# Side-chain replacements in a minibinder against the UmuC domain of DNA polymerase IV

The starting design was a helical minibinder of 67 residues, and it had no well-defined position on its target, the UmuC domain of DNA polymerase IV from Neisseria meningitidis serogroup B. All structures and binding effects described here were computed, not measured at the bench.

Target sequence: IIHIDMDAFYASVELREQPHLKGRPVVVAWEGARSVICAASYEARQFGLHSAMSVATAKRLCPQAVYVPPHFDLYRQVSAQIHAVFRRYTDLIEPLSLDEAYLDVTRNFKNIPYAGDVAKEIRAAIFAETGLTASAGIAPNKFLAKIASDWRKPNGQFVLPPHKVMAFLETLPLGKIPGVG

Starting binder sequence: NEVEKAIDDLMEQAEGALKKKNMKDFLERILEIVDMVESNKMLSSKNTQKLDEFIFKVLREWKIRNQ

Backbone model:
């Protein structure tokens, strides 16, 4: 199982469209005291900004942040490009959101024997075709793949083979467990 | 159904291992639950998500208690 997760998806799309904003903290949100952030660029995350944070809080933490309104039609178009890449390798796709999916590549259309190599090709194709980076986790099941995808984020991947699963779980930092409250 | 009963039994075993502070037994039971949930195509995706969220919560609680 591969878990694919785009790196700061909405913000990355906006930075692709407005390259002059690269290097600045960028927030995707409607402006307003009661609005919440859709996404934060990695520069913005260095100031503690994150998705679901209120715009009021974000402006207090990072007054210099650039606010860009969301363009959901564009995000759906980019998501469609990403899924077209997935379908070159497998039809066993479980989408979780616009920027995240599980792929079962045990049997894949290109007969690639190692899922880690499939993930590398997919991430490379996404970058070549969209200009955007993605991260991946490769593991024996979806549960582990989701944890693994965060391990080398951003723009990286982590392979968790079956014989290392127990040691991985025993040493897993609390902060790397998906944020279930 | 038989799959749901088996999952319930494994959850009880995992809770028992947690009470005994048996880390290996607890993790093995958790991995068996994951395998059953993910391999059963009759479970809805919504129910699967809820079960994954429960498993993550229990694993996080275990990490807190055993640090």
């Amino acid at each position: 199982i591969i878990h694919i997760d785009m790196d700061a998806f909405y913000a990355s799309v906006e930075l692709r469209e407005q390259p002059h904003l690269k290097g600045r903290p960028v927030v995707v949100a409607w402006e307003g005291a009661r609005s919440v952030i859709c996404a934060a660029s990695y520069e913005a995350r260095q100031f503690g900004l994150h998705s679901a944070m209120s715009v009021a809080t974000a402006k207090r933490l990072c007054p210099q942040a650039v606010y860009v309104p969301p363009h959901f039609d564009l995000y759906r178009q980019v998501s469609a490009q990403i899924h077209a890449v997935f379908r070159r390798y497998t039809d066993l796709i479980e989408p979780l959101s616009l920027d995240e999916a599980y792929l079962d590549v045990t049997r894949n259309f290109k007969n690639i024997p190692y899922a880690g190599d499939v993930a590398k090709e997919i991430r490379a194709a996404i970058f070549a075709e969209t200009g955007l980076t993605a991260s991946a986790g490769i593991a024996p099941n979806k549960f582990l793949a989701k944890i693994a995808s965060d391990w080398r984020k951003p723009n990286g991947q982590f392979v968790l083979p079956p014989h290392k699963v127990m040691a991985f779980l025993e040493t897993l930092p609390l902060g790397k467990i998906p944020g279930v409250g | 159904n038989e799959v749901e009963k088996a999952i319930d039994d494994l959850m009880e075993q995992a809770e028992g291992a947690l009470k005994k502070k048996n880390m290996k037994d607890f993790l093995e039971r958790i991995l068996e639950i994951v395998d059953m949930v993910e391999s059963n195509k009759m479970l809805s995706s919504k129910n699967t998500q809820k079960l994954d969220e429960f498993i993550f919560k229990v694993l996080r609680e275990w990490k807190i208690r055993n640090q």

Each variant carried one replacement and was compared with the working design, meaning the best binder up to that point.

## D35N

Binder D35, in helix 2, became asparagine, which kept the shape and removed the charge. With the binder unplaced, the aspartate had no assignable partners. The prediction flagged D35N as probably neutral for affinity. The variant also failed to settle on the target, and the starting sequence remained the working design.

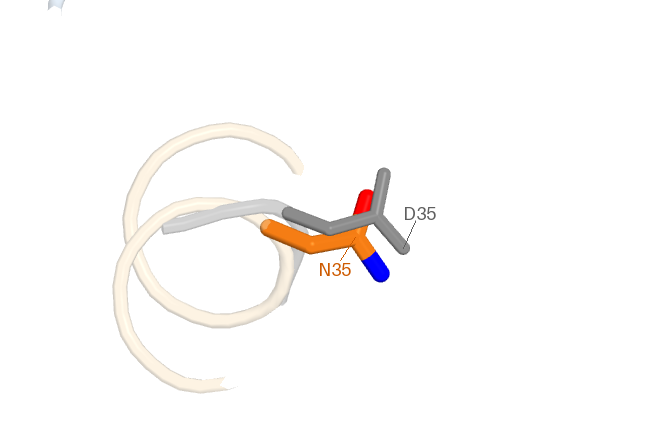
Close-up of D35N, with the old side chain gray and the new one orange; target residues are blue in the close-ups, but none is near enough to appear here. These views use one predicted model apiece and draw its polar contacts as dashes; the text counts only contacts that most of the models share.

## D52H

Binder D52, in helix 3, likewise had no assignable partners and was replaced by histidine. D52H left the design a far stronger predicted binder. It now took up a definite position, with H52 lying against target K142 and F143. An imidazole ring can cover both a lysine's aliphatic stem and a phenyl ring, whereas a carboxylate is costly to bury, which may explain the gain. This variant became the working design.

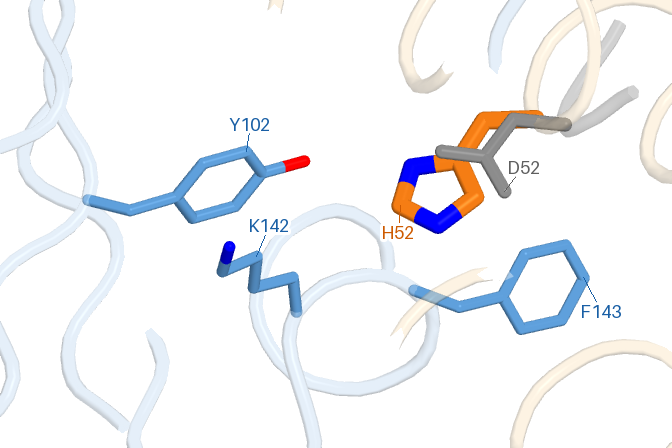
D52H with target Y102, K142 and F143.

## I64E

Binder I64, near the end of helix 3, rested on target L174 and was changed to glutamate. Bearing I64E, the binder was predicted to hold the target about as strongly as before. E64 still touched L174, so its methylene groups may have supplied all the contact this spot needed. The replacement was not kept.

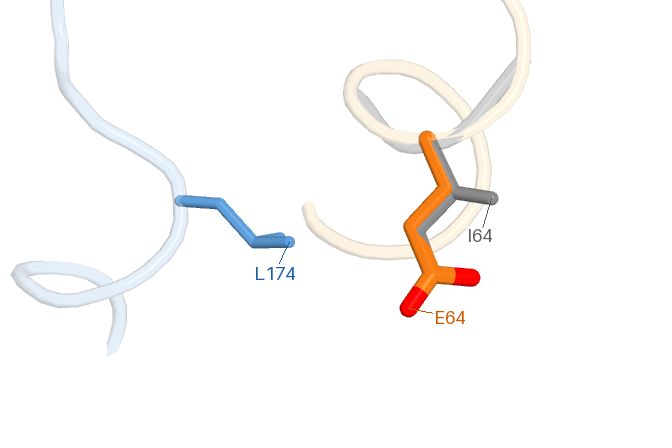
I64E beside target L174.

## R60Q

Glutamine replaced binder R60 in helix 3. The arginine had lain along target L174, I177 and G179 and hydrogen-bonded to the backbone of P178. There was reason to expect weaker binding from R60Q.

Q60 reached only L174, and the binder shifted. Binder Q49 and H52 gained hydrogen bonds to the target backbone at G179 and P178, respectively, but binder L27 left target E170, E28 left M166, and S45 lost its bond to E94. The long arginine probably helped set the binder's position, and it was retained.

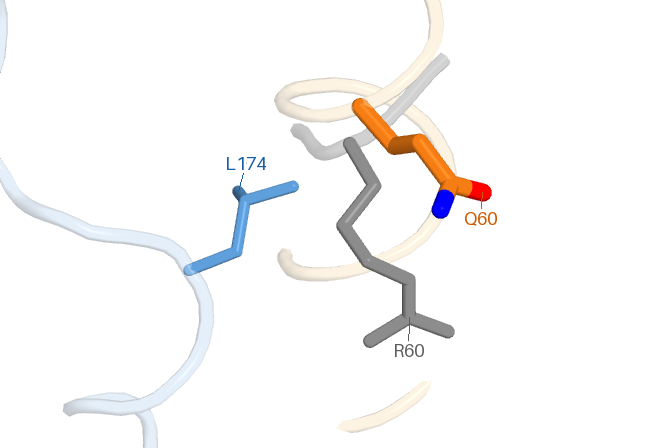
R60Q with target L174, the old binder superimposed on the new pose.

## R60L

The same arginine, spanning target L174 to G179, was next replaced by leucine. R60L was flagged as a predicted loss of affinity. L60 also kept only L174. Binder K63 picked up a contact with that residue, while binder S45 and Q49 came away from target E94 and L96. Since both polar and nonpolar substitutes fell short, the site seemed to need reach combined with a hydrogen-bond donor. R60 stayed.

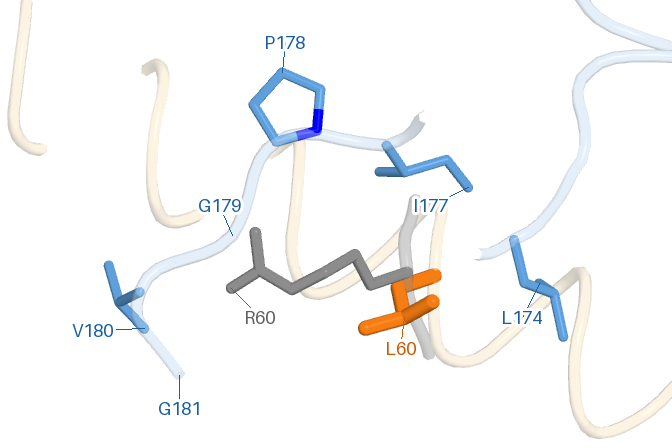
R60L with target L174, I177, P178, G179, V180 and G181.

## F56Q

Binder F56, in helix 3, sat among target F143, K146, I147, I177 and P178, and was changed to glutamine. F56Q left the design a much weaker binder in the prediction, with no reliable placement on the target. A flexible polar amide was presumably a poor substitute for a ring in this largely hydrophobic hollow. The variant was dropped.

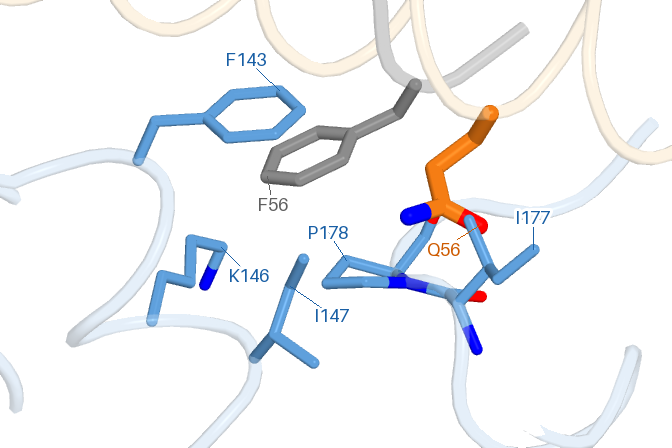
F56Q superimposed on the earlier design's pose, with target F143, K146, I147, I177 and P178.

## W62M

Methionine replaced binder W62, a helix 3 residue that only grazed target L169 and E170. With W62M, the binder was computed to bind far less strongly, and it lost its defined position. Such marginal contacts did not explain the loss, though the indole may have braced the binder's own helices. W62 was retained.

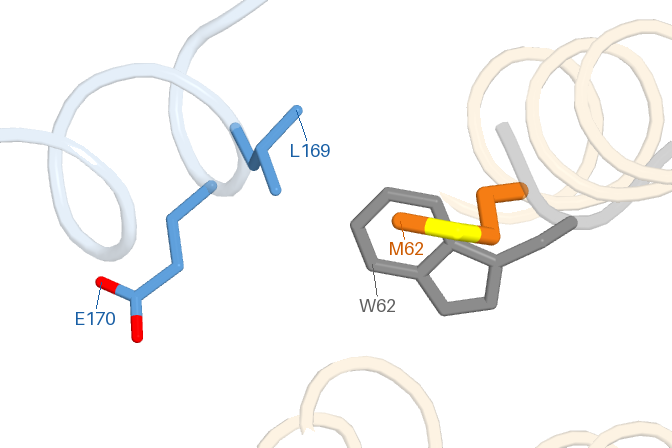
W62M superimposed on the earlier design's pose, with target L169 and E170.

## F56I

Binder F56, which bridged the target's F143 helix and P178 loop, was changed to isoleucine. The modelling gave reason to expect weaker binding. I56 kept target F143 and P178 but missed K146, I147 and I177. Binder L59 and R60 also lost target I177, and R60 lost G179. Hydrophobicity without the ring's length and flat face was apparently insufficient, and the working design stood.

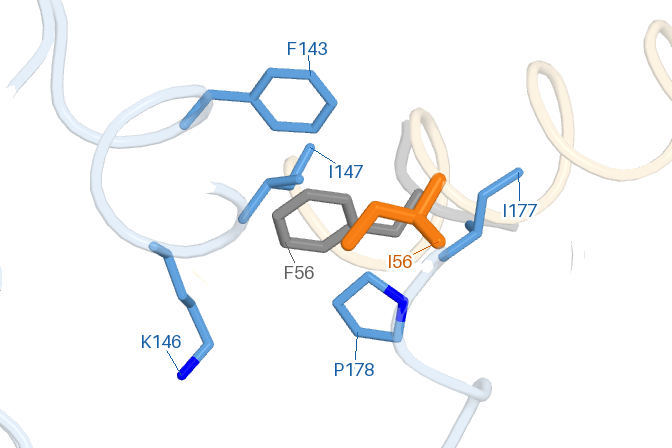
F56I with target F143, K146, I147, I177 and P178.

## F56T

Threonine then took the place of binder F56 between that same helix and loop. The prediction flagged a loss of affinity for F56T. T56 touched only target P178. Binder L59 lost target I177, and R60 lost both G179 and its bond to the P178 backbone. Underfilling the hollow seemed to loosen the neighbours' hold as well, and F56 stayed.

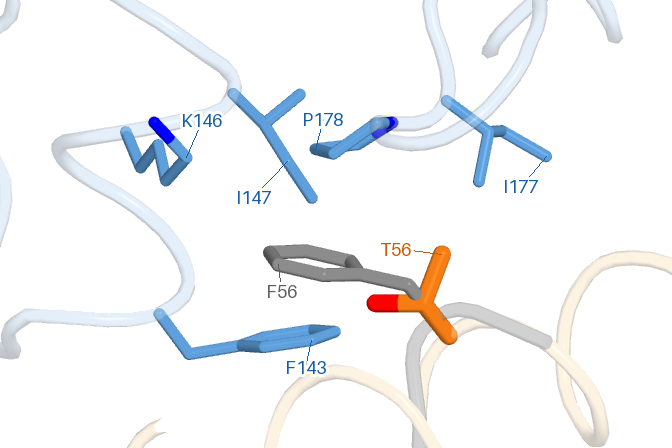
F56T with target F143, K146, I147, I177 and P178.

## L27I

Binder L27, in helix 2, lay against target M166, L169 and E170 and was exchanged for its isomer. L27I left the design about as good a predicted binder as before. I27 met the same residues, suggesting that this patch tolerated either branching pattern. The working design kept leucine.

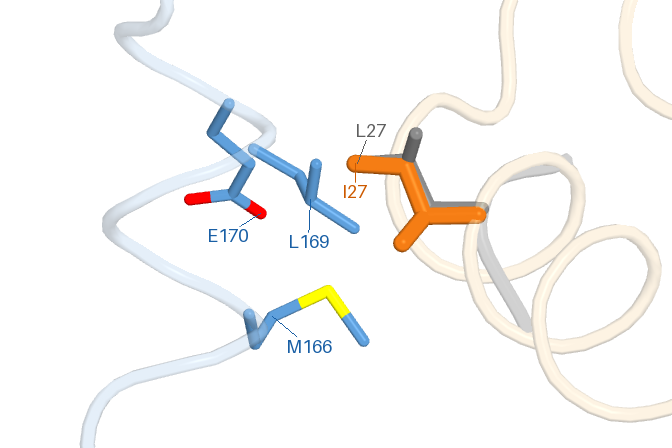
L27I with target M166, L169 and E170.

## K24R

Binder K24, in helix 2, touched target M166 and was replaced by arginine. Carrying K24R, the binder was predicted to bind much more strongly. R24 kept M166 and added a salt bridge to target E170, while binder K63 traded target I177 for L174. Because the charge was unchanged, the gain probably came from the guanidinium's longer reach and its good geometry for pairing with a carboxylate. K24R joined D52H in the working design.

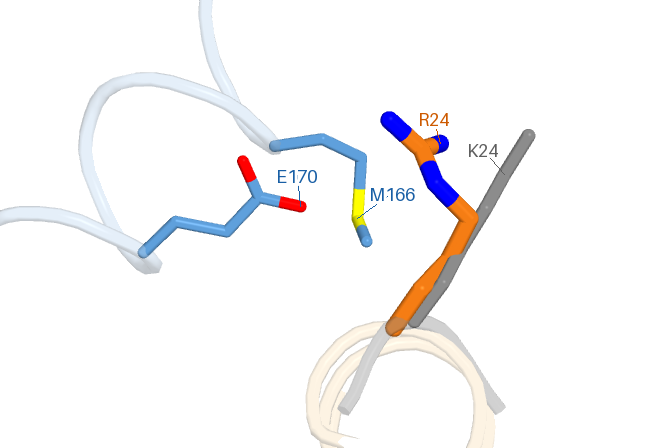
K24R with target M166 and E170.

## I55L

Leucine replaced binder I55, which leaned on target F143 from helix 3. There was reason to expect far weaker binding with I55L. L55 still touched F143, binder V34 gained target N141, and binder K63 lost target L174. Moving the branch may have disturbed how the helices fitted together, although the visible changes were small for such a loss. I55 was retained.

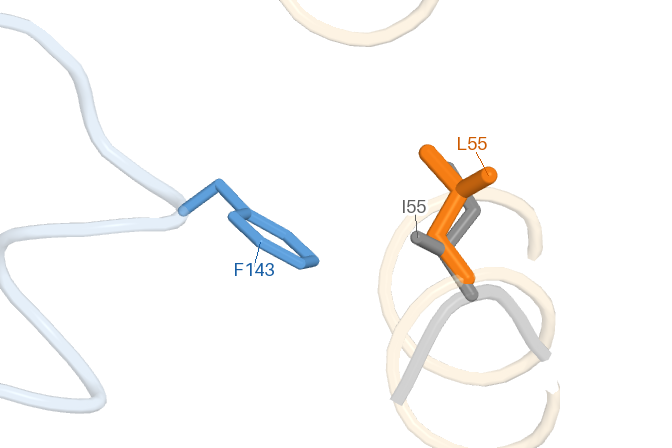
I55L beside target F143.

## D35N alongside D52H and K24R

Asparagine was tried again at binder D35, which had no persistent target partner in the now docked design. This time D35N was flagged as a large predicted loss of affinity. N35 made no lasting contact either, and binder K63 slipped off target L174. The contacts offered no direct explanation. The earlier neutral result may simply have reflected a binder with no settled interface to lose. D35 stayed.

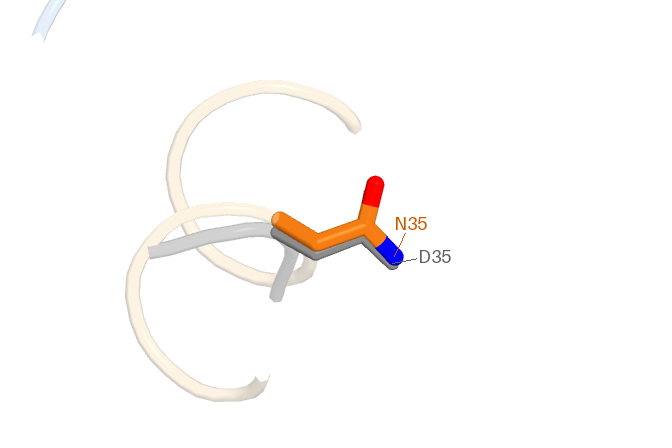
D35N, with no target residue near enough to be drawn.

## M36L

Binder M36, also in helix 2 and without a regular target contact, became leucine. M36L left the design a far weaker binder by prediction. L36 likewise made no consistent contact, and binder K63 gained target I177, which hardly accounted for the result. Altered packing within the binder was one possible cause. The replacement was discarded.

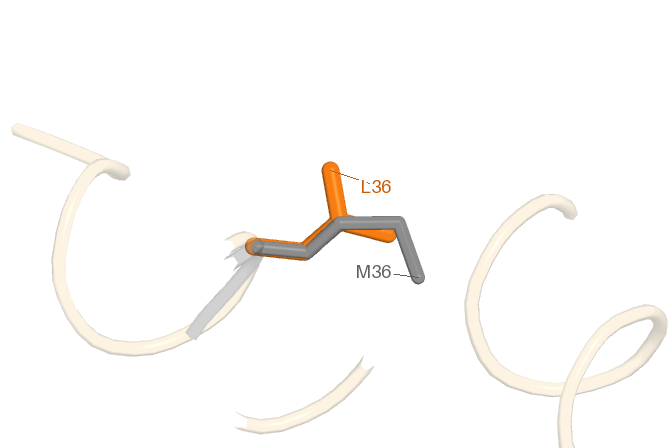
M36L, with no target residue near enough to be drawn.

## F56Y

Tyrosine added a hydroxyl to binder F56, in its seat among target F143, K146, I147, I177 and P178. Bearing F56Y, the binder was modelled as binding far less strongly.

The binder moved, and Y56 lay instead against target L174, I177 and V180. Binder H52 gained target P178 and V34 gained N141, but the R24 salt bridge to target E170 broke, as did the L31 contact with target L144 and the S45 bond to target E94. The hollow probably could not accommodate the hydroxyl. F56 was kept.

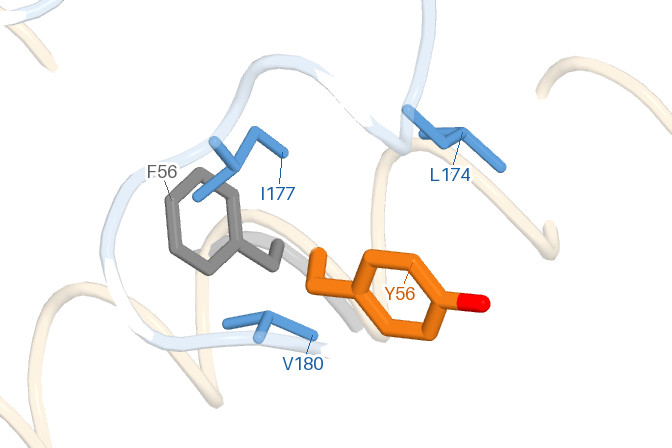
F56Y with target L174, I177 and V180, the old binder superimposed on the new pose.

## I30R

Binder I30, in helix 2, only brushed target F143 and was replaced by arginine. I30R was expected to make binding much weaker. The variant could no longer be placed reliably, perhaps because a long, charged side chain was hard to fit where the binder's core approached a nonpolar target surface. It was not carried forward.

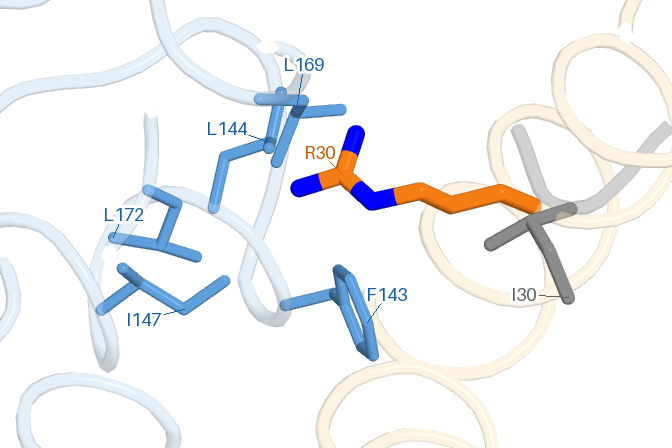
I30R superimposed on the earlier design's pose, with target F143, L144, I147, L169 and L172.

## F56W

Binder F56, whose ring reached target I147 and I177 as well as F143, K146 and P178, was enlarged to tryptophan. The calculation flagged a large affinity loss. W56 kept F143, K146 and P178 but lost the isoleucines. Binder L31 left target L144, and R60 lost target L174 and its bond to P178. The indole was probably too bulky to seat fully, and phenylalanine remained.

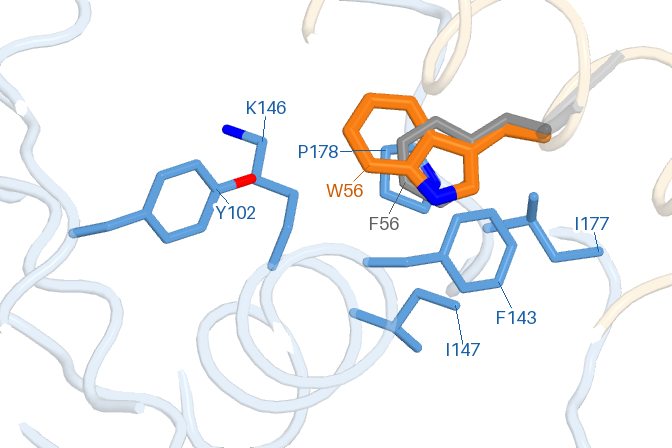
F56W with target Y102, F143, K146, I147, I177 and P178.

## S45T

Threonine replaced binder S45, early in helix 3, which touched and hydrogen-bonded to E94 on a target strand. S45T left the design a much weaker predicted binder. T45 preserved those interactions, while the distant binder K63 lost target L174. The local contacts did not explain the outcome, though threonine's lower helix propensity may have contributed. S45 was retained.

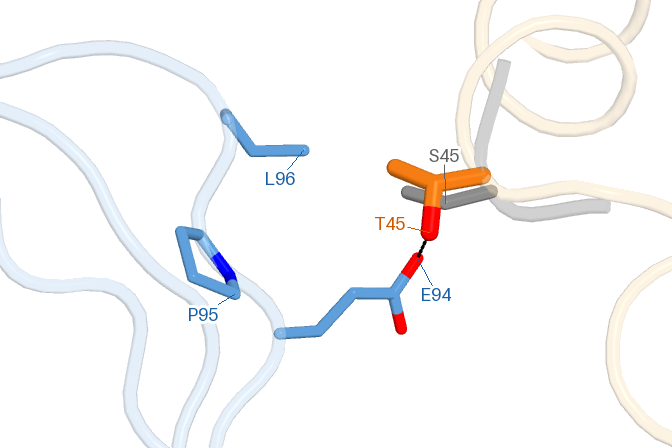
S45T with target E94, P95 and L96.

## The design with K24R and D52H

The best design overall carried K24R and D52H. It was predicted to bind far better than the starting design, through a confidently modelled interface formed by helices 2 and 3.

Final binder sequence: NEVEKAIDDLMEQAEGALKKKNMRDFLERILEIVDMVESNKMLSSKNTQKLHEFIFKVLREWKIRNQ

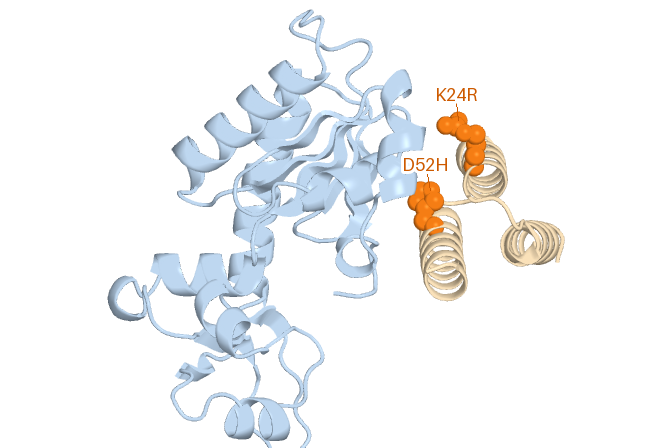
The whole final complex, with the target pale blue, the binder pale orange, and the R24 and H52 side chains as orange spheres.

## What the target wanted from a binder

The predictions favored a closely fitted hydrophobic center. Phenylalanine at binder position 56 spanned the hollow between the target's F143 helix and P178 loop, and every smaller, larger or more polar substitute tried fared worse. Beside it, they favored histidine over aspartate at 52, against target K142 and F143, and isoleucine over leucine at 55. Position 27 accepted either leucine or isoleucine against target M166, L169 and E170.

Around that center, they favored arginine at 24 to pair with target E170, arginine at 60 to reach the target's P178 backbone, and serine over threonine at 45 beside target E94. In the final model, binder E38 also bonded to the target backbone at K142 and F143, and binder K63 did so at L169, E170 and L172, though neither position was varied.

The predictions argued against shortening binder R60, putting arginine at 30, or treating W62, D35 and M36 as free to change because they made little contact with the target. Even conservative replacements at such positions carried large predicted costs.